Side-chain changes in a minibinder against a putative nickel-responsive regulator

An arginine on a β-strand marks one end of the binding site on the target, a putative nickel-responsive regulator from Verrucomicrobiae. From there the site runs across a sheet of mixed hydrophobic and polar side chains to a loop near the C-terminus. All structures and outcomes described here come from calculation, not from measurement.

Target sequence, possibly one domain of the protein: MTKISKELVRFSVSMPGDVAAELDCMAAERGFSNRSQCLTSLVRDHLVTHACQQDDTVMMGLITLIYDHQKRDLHNRLTDLQHRHLKEIITIQLVHLEHHQSLQVMLVQGPARTLRSMANEMISVKGVRHGQLQLNTEILPPLHES

Starting binder, 77 residues: DEDEYIDKIIKLANEFANFQMILFSILIKAFREEIKKSGKGGDEDVRKAYAELLALYNIITQLILQKFIKKLLKENQ

The binder meets the target with two helices. Along helix 1, E2 pairs with the arginine, target R129, while I6, I9 and I10 cover target Q101, L97 and I66. Farther on, binder M21 and F24 lie against target M60, and I28, K29 and R32 reach the target's E138–P141 loop. Helix 2 adds contacts with target Q93 and V95, among others. Each mutant is made from and compared with the template, the best design up to that point.

1. R32Y gives a predicted gain. In helix 1, the arginine forms a salt bridge with target E138 and a hydrogen bond to the backbone of target I139, whereas the tyrosine has no lasting partner in this model. Binder I28 and Y50 also lose contacts with the same loop, so the contacts do not explain the gain. The mutant becomes the template.

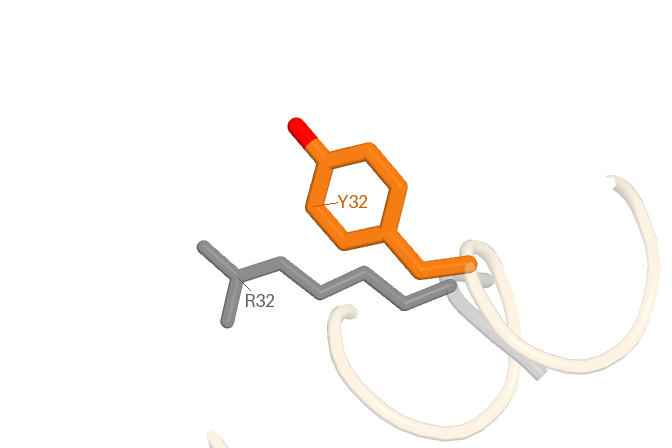
R32Y, with the old binder laid onto the new pose and no target residue near enough to draw; in all close-ups the old side chain is gray, the new one orange and target residues blue. The close-ups each come from a single predicted structure, whose polar contacts are dashed; the text counts only contacts that most of the models share.

2. I9W is disfavored by the calculation. Both side chains rest on target L97 from helix 1, so the larger ring finds no new partner. Binder A17 and Q20 come away from target L62, and the hydrogen bonds of N14 and N18 rearrange. The bulk of tryptophan may disturb how the helix sits on the sheet.

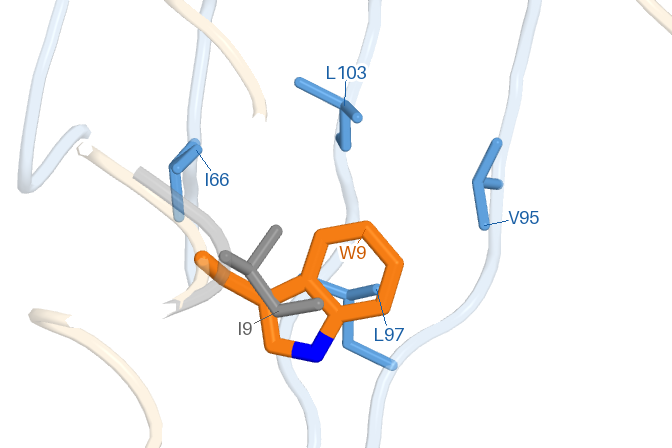
I9W among target I66, V95, L97 and L103, with the old binder laid onto the new pose.

3. D3E leaves the prediction essentially unchanged. Either acid, near the start of helix 1, forms a salt bridge with target R129. The long, flexible arginine can probably accommodate the extra methylene. The template keeps D3.

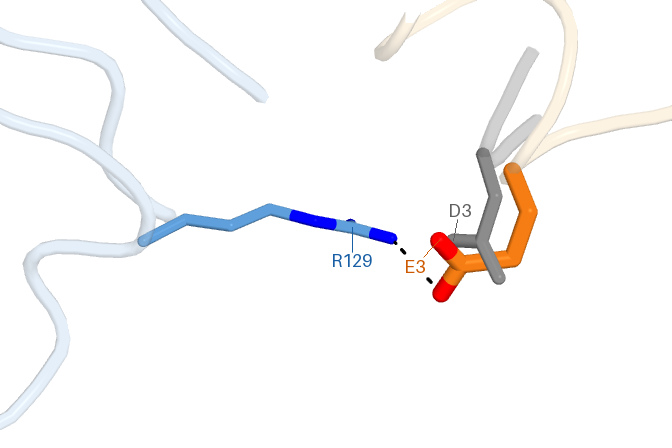
D3E beside target R129.

4. Q20N/L65E scores about level with the template and is not kept. In helix 1, Q20 touches target L62 and hydrogen-bonds to target Q93, but the shorter asparagine only grazes them. In helix 2, the loosely engaged L65 becomes a glutamate that bonds to Q93 and lies against target V95. The pose shifts, and binder D3 loses its salt bridge. One change may offset the other, or both may matter little.

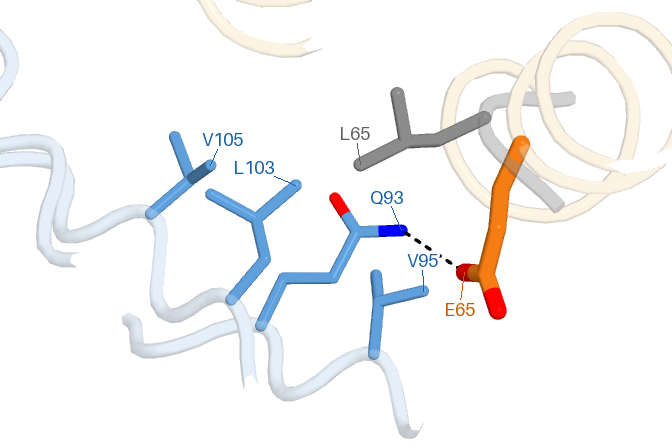
L65E with target Q93, V95, L103 and V105.

5. A17K is predicted to weaken binding. The alanine, midway along helix 1, touches target L62. Lysine keeps that contact, reaches target Q134 and hydrogen-bonds to target Q132. However, binder N14 loses its own bond to Q132, M21 leaves target M60 and Q66 leaves target V95. The new contacts apparently do not repay those displaced.

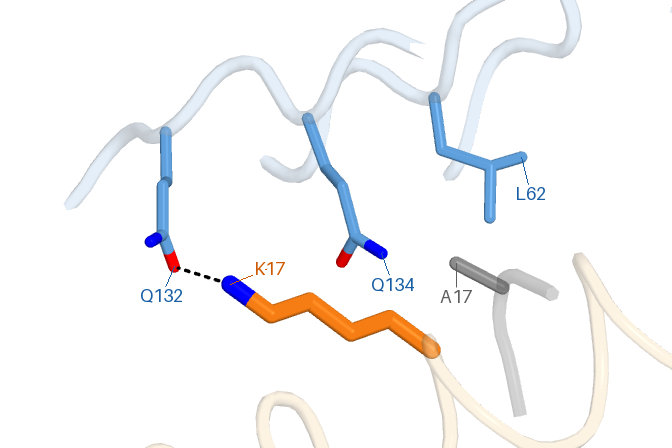
A17K with target L62, Q132 and Q134.

6. For Q20F/S25I, the predicted effect is negative. Phenylalanine gives up the glutamine's contacts with target L62 and Q93 and finds no stable replacement. Isoleucine, one turn or so farther along helix 1, settles against target M60 and E138, where serine only brushed M60. Meanwhile binder E2 and Y5 lose contact with target H99. The helix may be reseated by the added bulk, but neither change can be blamed alone.

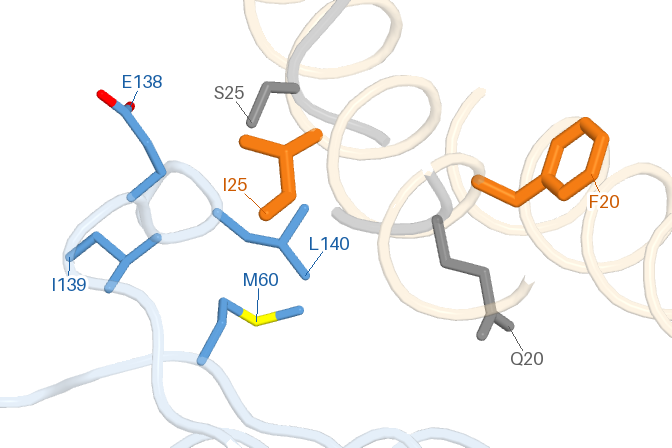
Q20F/S25I with target M60, E138, I139 and L140, the old binder laid onto the new pose.

7. I6Y/A17P produces a large predicted loss. Binder I6 contacts target I66, Q101 and R129. Tyrosine retains Q101 and hydrogen-bonds to R129, but no longer covers I66. Binder I10 also leaves I66, and E2 and D3 lose their salt bridges to R129. Proline still touches target L62, yet it lacks the backbone NH needed in the middle of a helix. Either change could account for the loss.

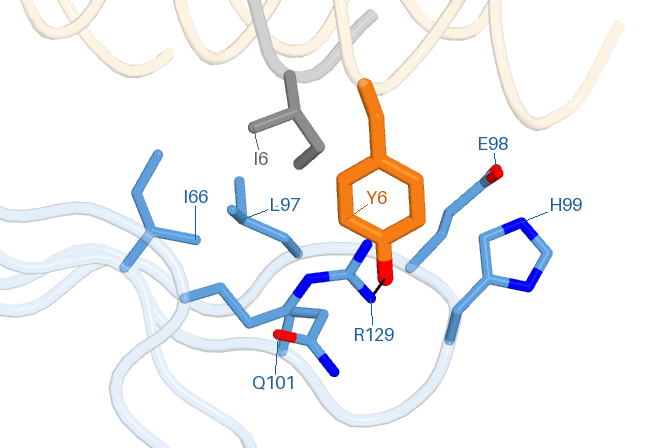
I6Y with target I66, L97, E98, H99, Q101 and R129.

8. D3N/K29L is inferior by the score. The neutral asparagine cannot form the salt bridge of D3 and makes only glancing contact with target R129. At position 29, late in helix 1, neither lysine nor leucine holds a target residue in these models. The lost charge pair is a possible cause, although mutant 4 loses it without penalty and the lysine's removal may also contribute.

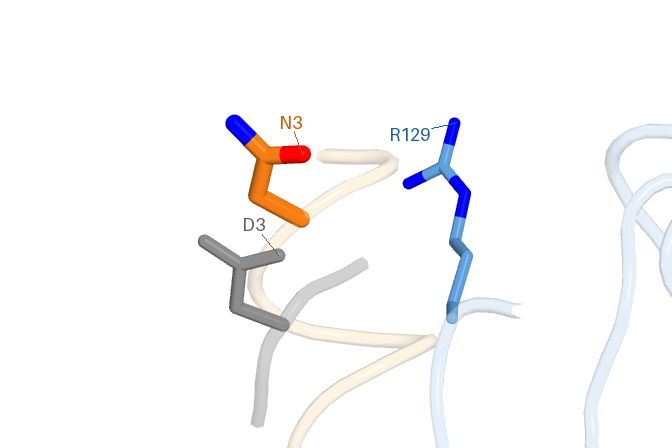
D3N beside target R129.

9. With I6E/I10Y, predicted binding weakens sharply. Glutamate trades the isoleucine's nonpolar contacts, including target I66, for a hydrogen bond to target Q101 and a salt bridge to R129. Binder E2 and D3 lose their bridges to that arginine, suggesting that the acids compete for it. Tyrosine at position 10 contacts target I66 and H130, as isoleucine does. Like mutant 7, this one replaces I6 and fares badly, but again the change is not isolated.

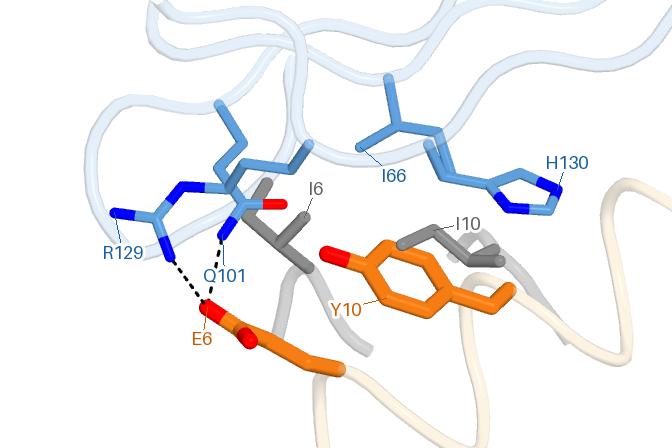
I6E/I10Y with target I66, Q101, R129 and H130, the old binder laid onto the new pose.

10. Q20A has no clear predicted effect. Alanine cannot hydrogen-bond to target Q93 and scarcely reaches target L62, while binder F16 gains a contact with target V105. Together with mutant 4, this suggests that the glutamine's bond is dispensable, so its absence alone is unlikely to explain mutant 6. The template retains Q20.

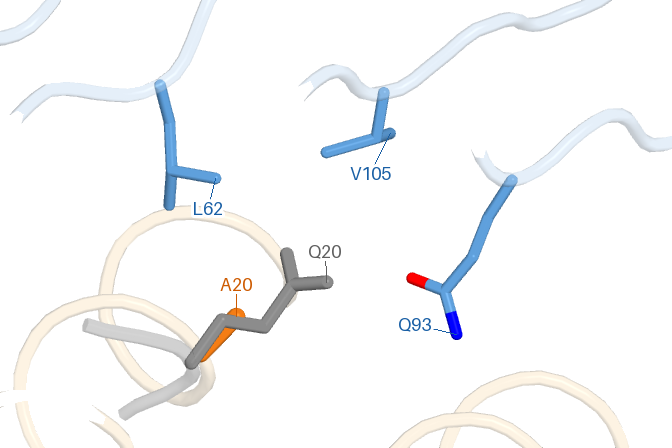
Q20A with target L62, Q93 and V105.

11. I9V is neutral in the calculation and is not adopted. Valine maintains the contact with target L97 despite having one carbon fewer. Given the result with tryptophan, a compact aliphatic side chain appears sufficient here.

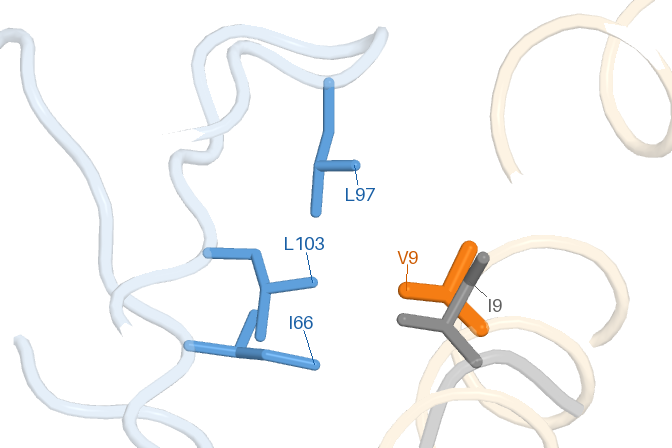
I9V with target I66, L97 and L103.

12. A17R ranks alongside the template, which stays as it is. Arginine keeps the alanine's contact with target L62 and adds hydrogen bonds to target Q132 and Q134. The pose shifts, bringing binder I9 onto target I66 and F16 onto V105, while D3, N14 and Q20 lose polar contacts. A long side chain can therefore fit. Arginine may fare better than lysine because its guanidinium group engages both glutamines.

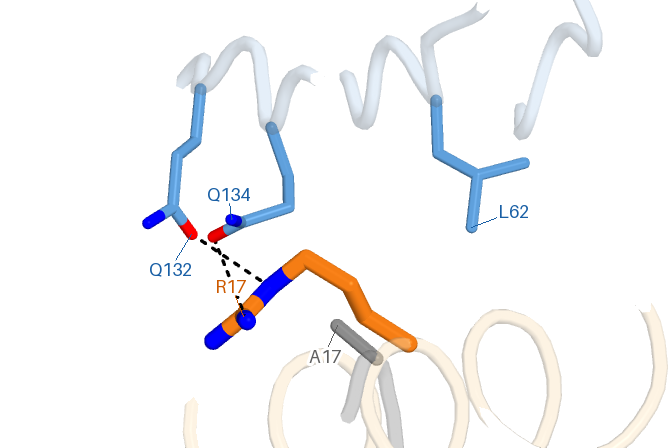
A17R with target L62, Q132 and Q134, the old binder laid onto the new pose.

13. F31L is favored by the calculation. Neither side chain at this helix 1 position makes a persistent contact with the target, and the only contact gained is a distant one, between binder I9 and target I66. Any benefit is probably indirect, perhaps through packing within the binder. F31L joins R32Y in the template.

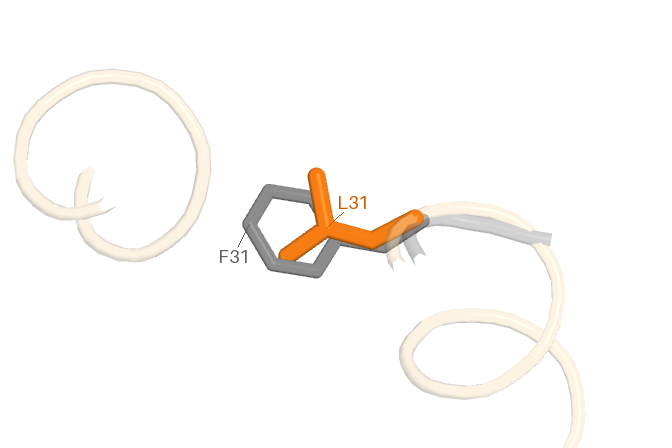
F31L, with the old binder laid onto the new pose and no target residue within drawing range.

14. F24Y/Y57H is predicted to strengthen binding. The ring at position 24 stays on target M60 and L107 but exchanges target I90 for L140 in the loop. In helix 2, Y57 lies against target T91 and L107, whereas histidine has no regular partner. Binder A13 gains target L103 and F16 gains Q93 and V105, while a few contacts, including that of I6 with target I66, lapse. The smaller residue at 57 may leave room for the tyrosine at 24, but their contributions cannot be separated. Both are carried forward.

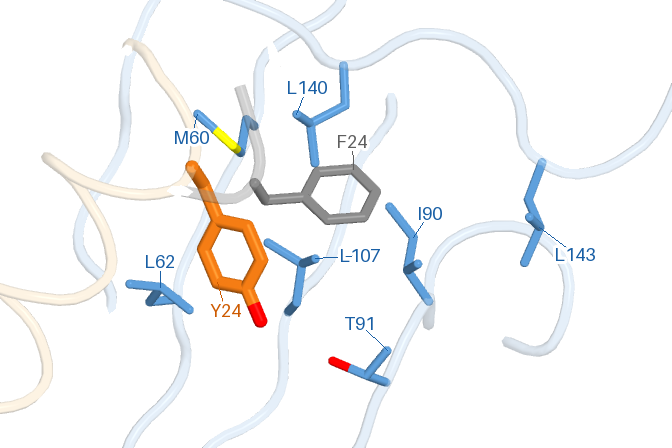
F24Y with target M60, L62, I90, T91, L107, L140 and L143.

15. I28V is strongly disfavored by the calculation. Isoleucine reaches from helix 1 to target L140, whereas valine only skims target P141. Binder F16 loses target Q93 and V105, and N18 loses its hydrogen bond to target Q134, although other contacts form with target L62 and I90. The shortening that position 9 tolerates is costly here, possibly because the extra carbon is needed to hold the loop.

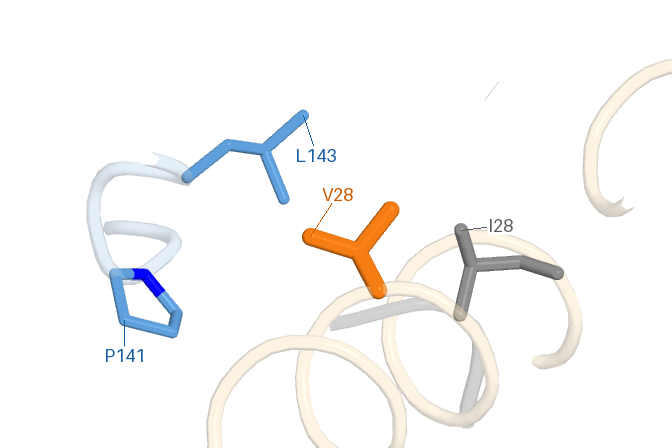
I28V with target P141 and L143, the old binder laid onto the new pose.

16. For K29E, the predicted effect is strongly negative. In the current template, K29 forms a salt bridge with target E138 and a hydrogen bond to the backbone of I139, the same contacts R32 makes in the starting design. Glutamate supplies neither and places a negative charge beside E138, so repulsion is a likely cause. Binder F16 and N18 lose the same contacts as in mutant 15.

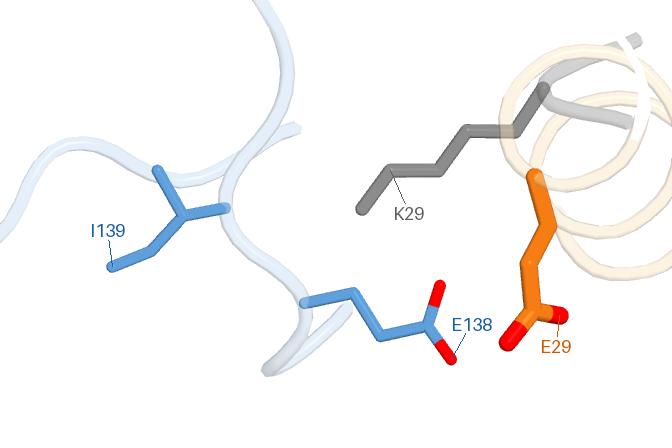
K29E with target E138 and I139.

17. D3E, now on the updated template, again makes no appreciable difference to the score. The salt bridge with target R129 persists with either acid, consistent with side-chain length mattering little here. D3 is retained.

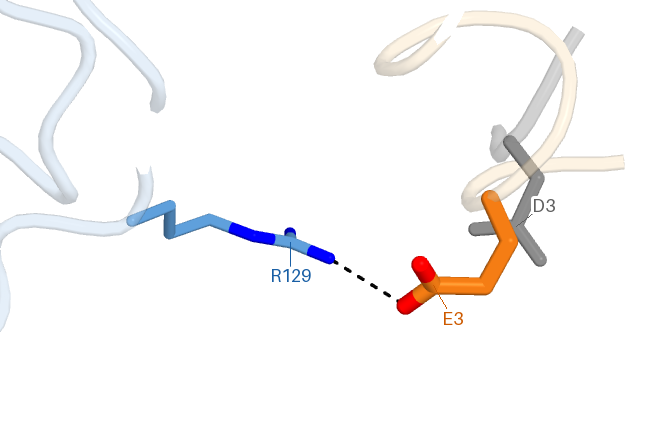
D3E next to target R129.

18. V46I brings neither a predicted gain nor a loss, and is not kept. Both residues at this helix 2 position lack sustained contact with the target, and the exchange is chemically conservative.

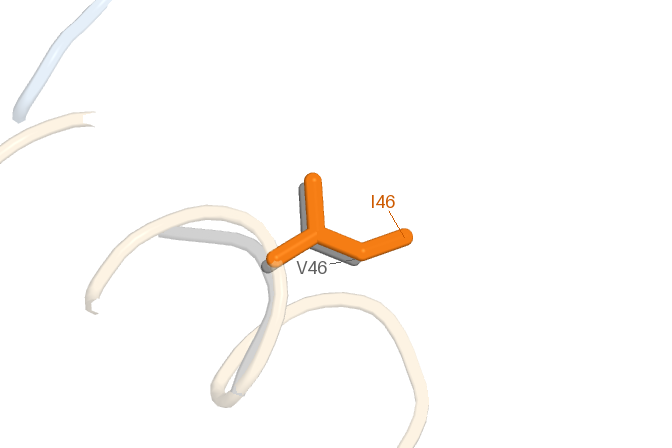
V46I, with no target residue close enough to be drawn.

The best design is mutant 14, which carries F24Y/F31L/R32Y/Y57H. It is far superior to the starting design by the score, and its interface is predicted with confidence.

Final sequence: DEDEYIDKIIKLANEFANFQMILYSILIKALYEEIKKSGKGGDEDVRKAYAELLALHNIITQLILQKFIKKLLKENQ

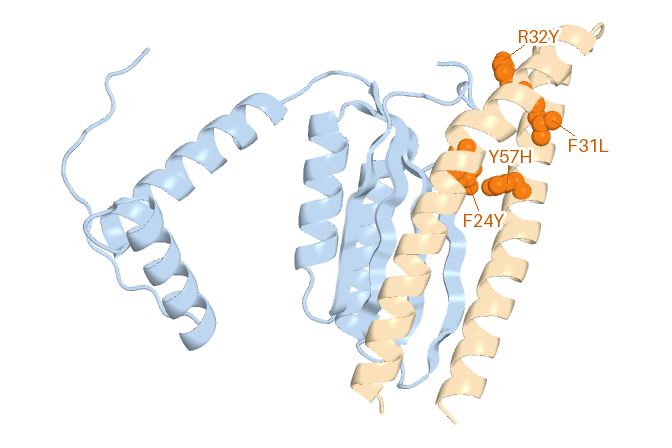
The final complex, with the target in pale blue, the binder in pale orange and side chains that differ from the start as orange spheres.

Against this target, the predictions favor a long helix that engages both ends of the site. At the R129 end, they favor acids at binder positions 2 and 3, with aspartate or glutamate serving equally at 3. Next come compact aliphatic residues: isoleucine at 6 and 10, over target Q101, I66 and H130, and isoleucine or valine at 9, over L97. Tryptophan at 9 is disfavored, as are both double mutants that replace I6.

Across the middle of the sheet, the best model has binder N14 and N18 hydrogen-bonded to target Q132 and Q134, F16 on V105 and M21 on L62. Helix 2 supplies polar residues at 58 and 61 for target Q93, and L65 and I69 for V95. Most of these positions are untested. Position 20 tolerates alanine and position 17 tolerates alanine or arginine, but lysine at 17 is disfavored and proline there is best avoided.

At the loop end, the predictions favor an aromatic ring at 24 over target M60, L107 and L140, with the tyrosine at 24 and histidine at 57 supported only as a pair. They also favor L31 and Y32, for reasons the contacts leave unclear. The clearest preferences are for isoleucine at 28, reaching target L140, and lysine at 29, facing target E138. Shortening the first or reversing the charge of the second brings a large predicted loss.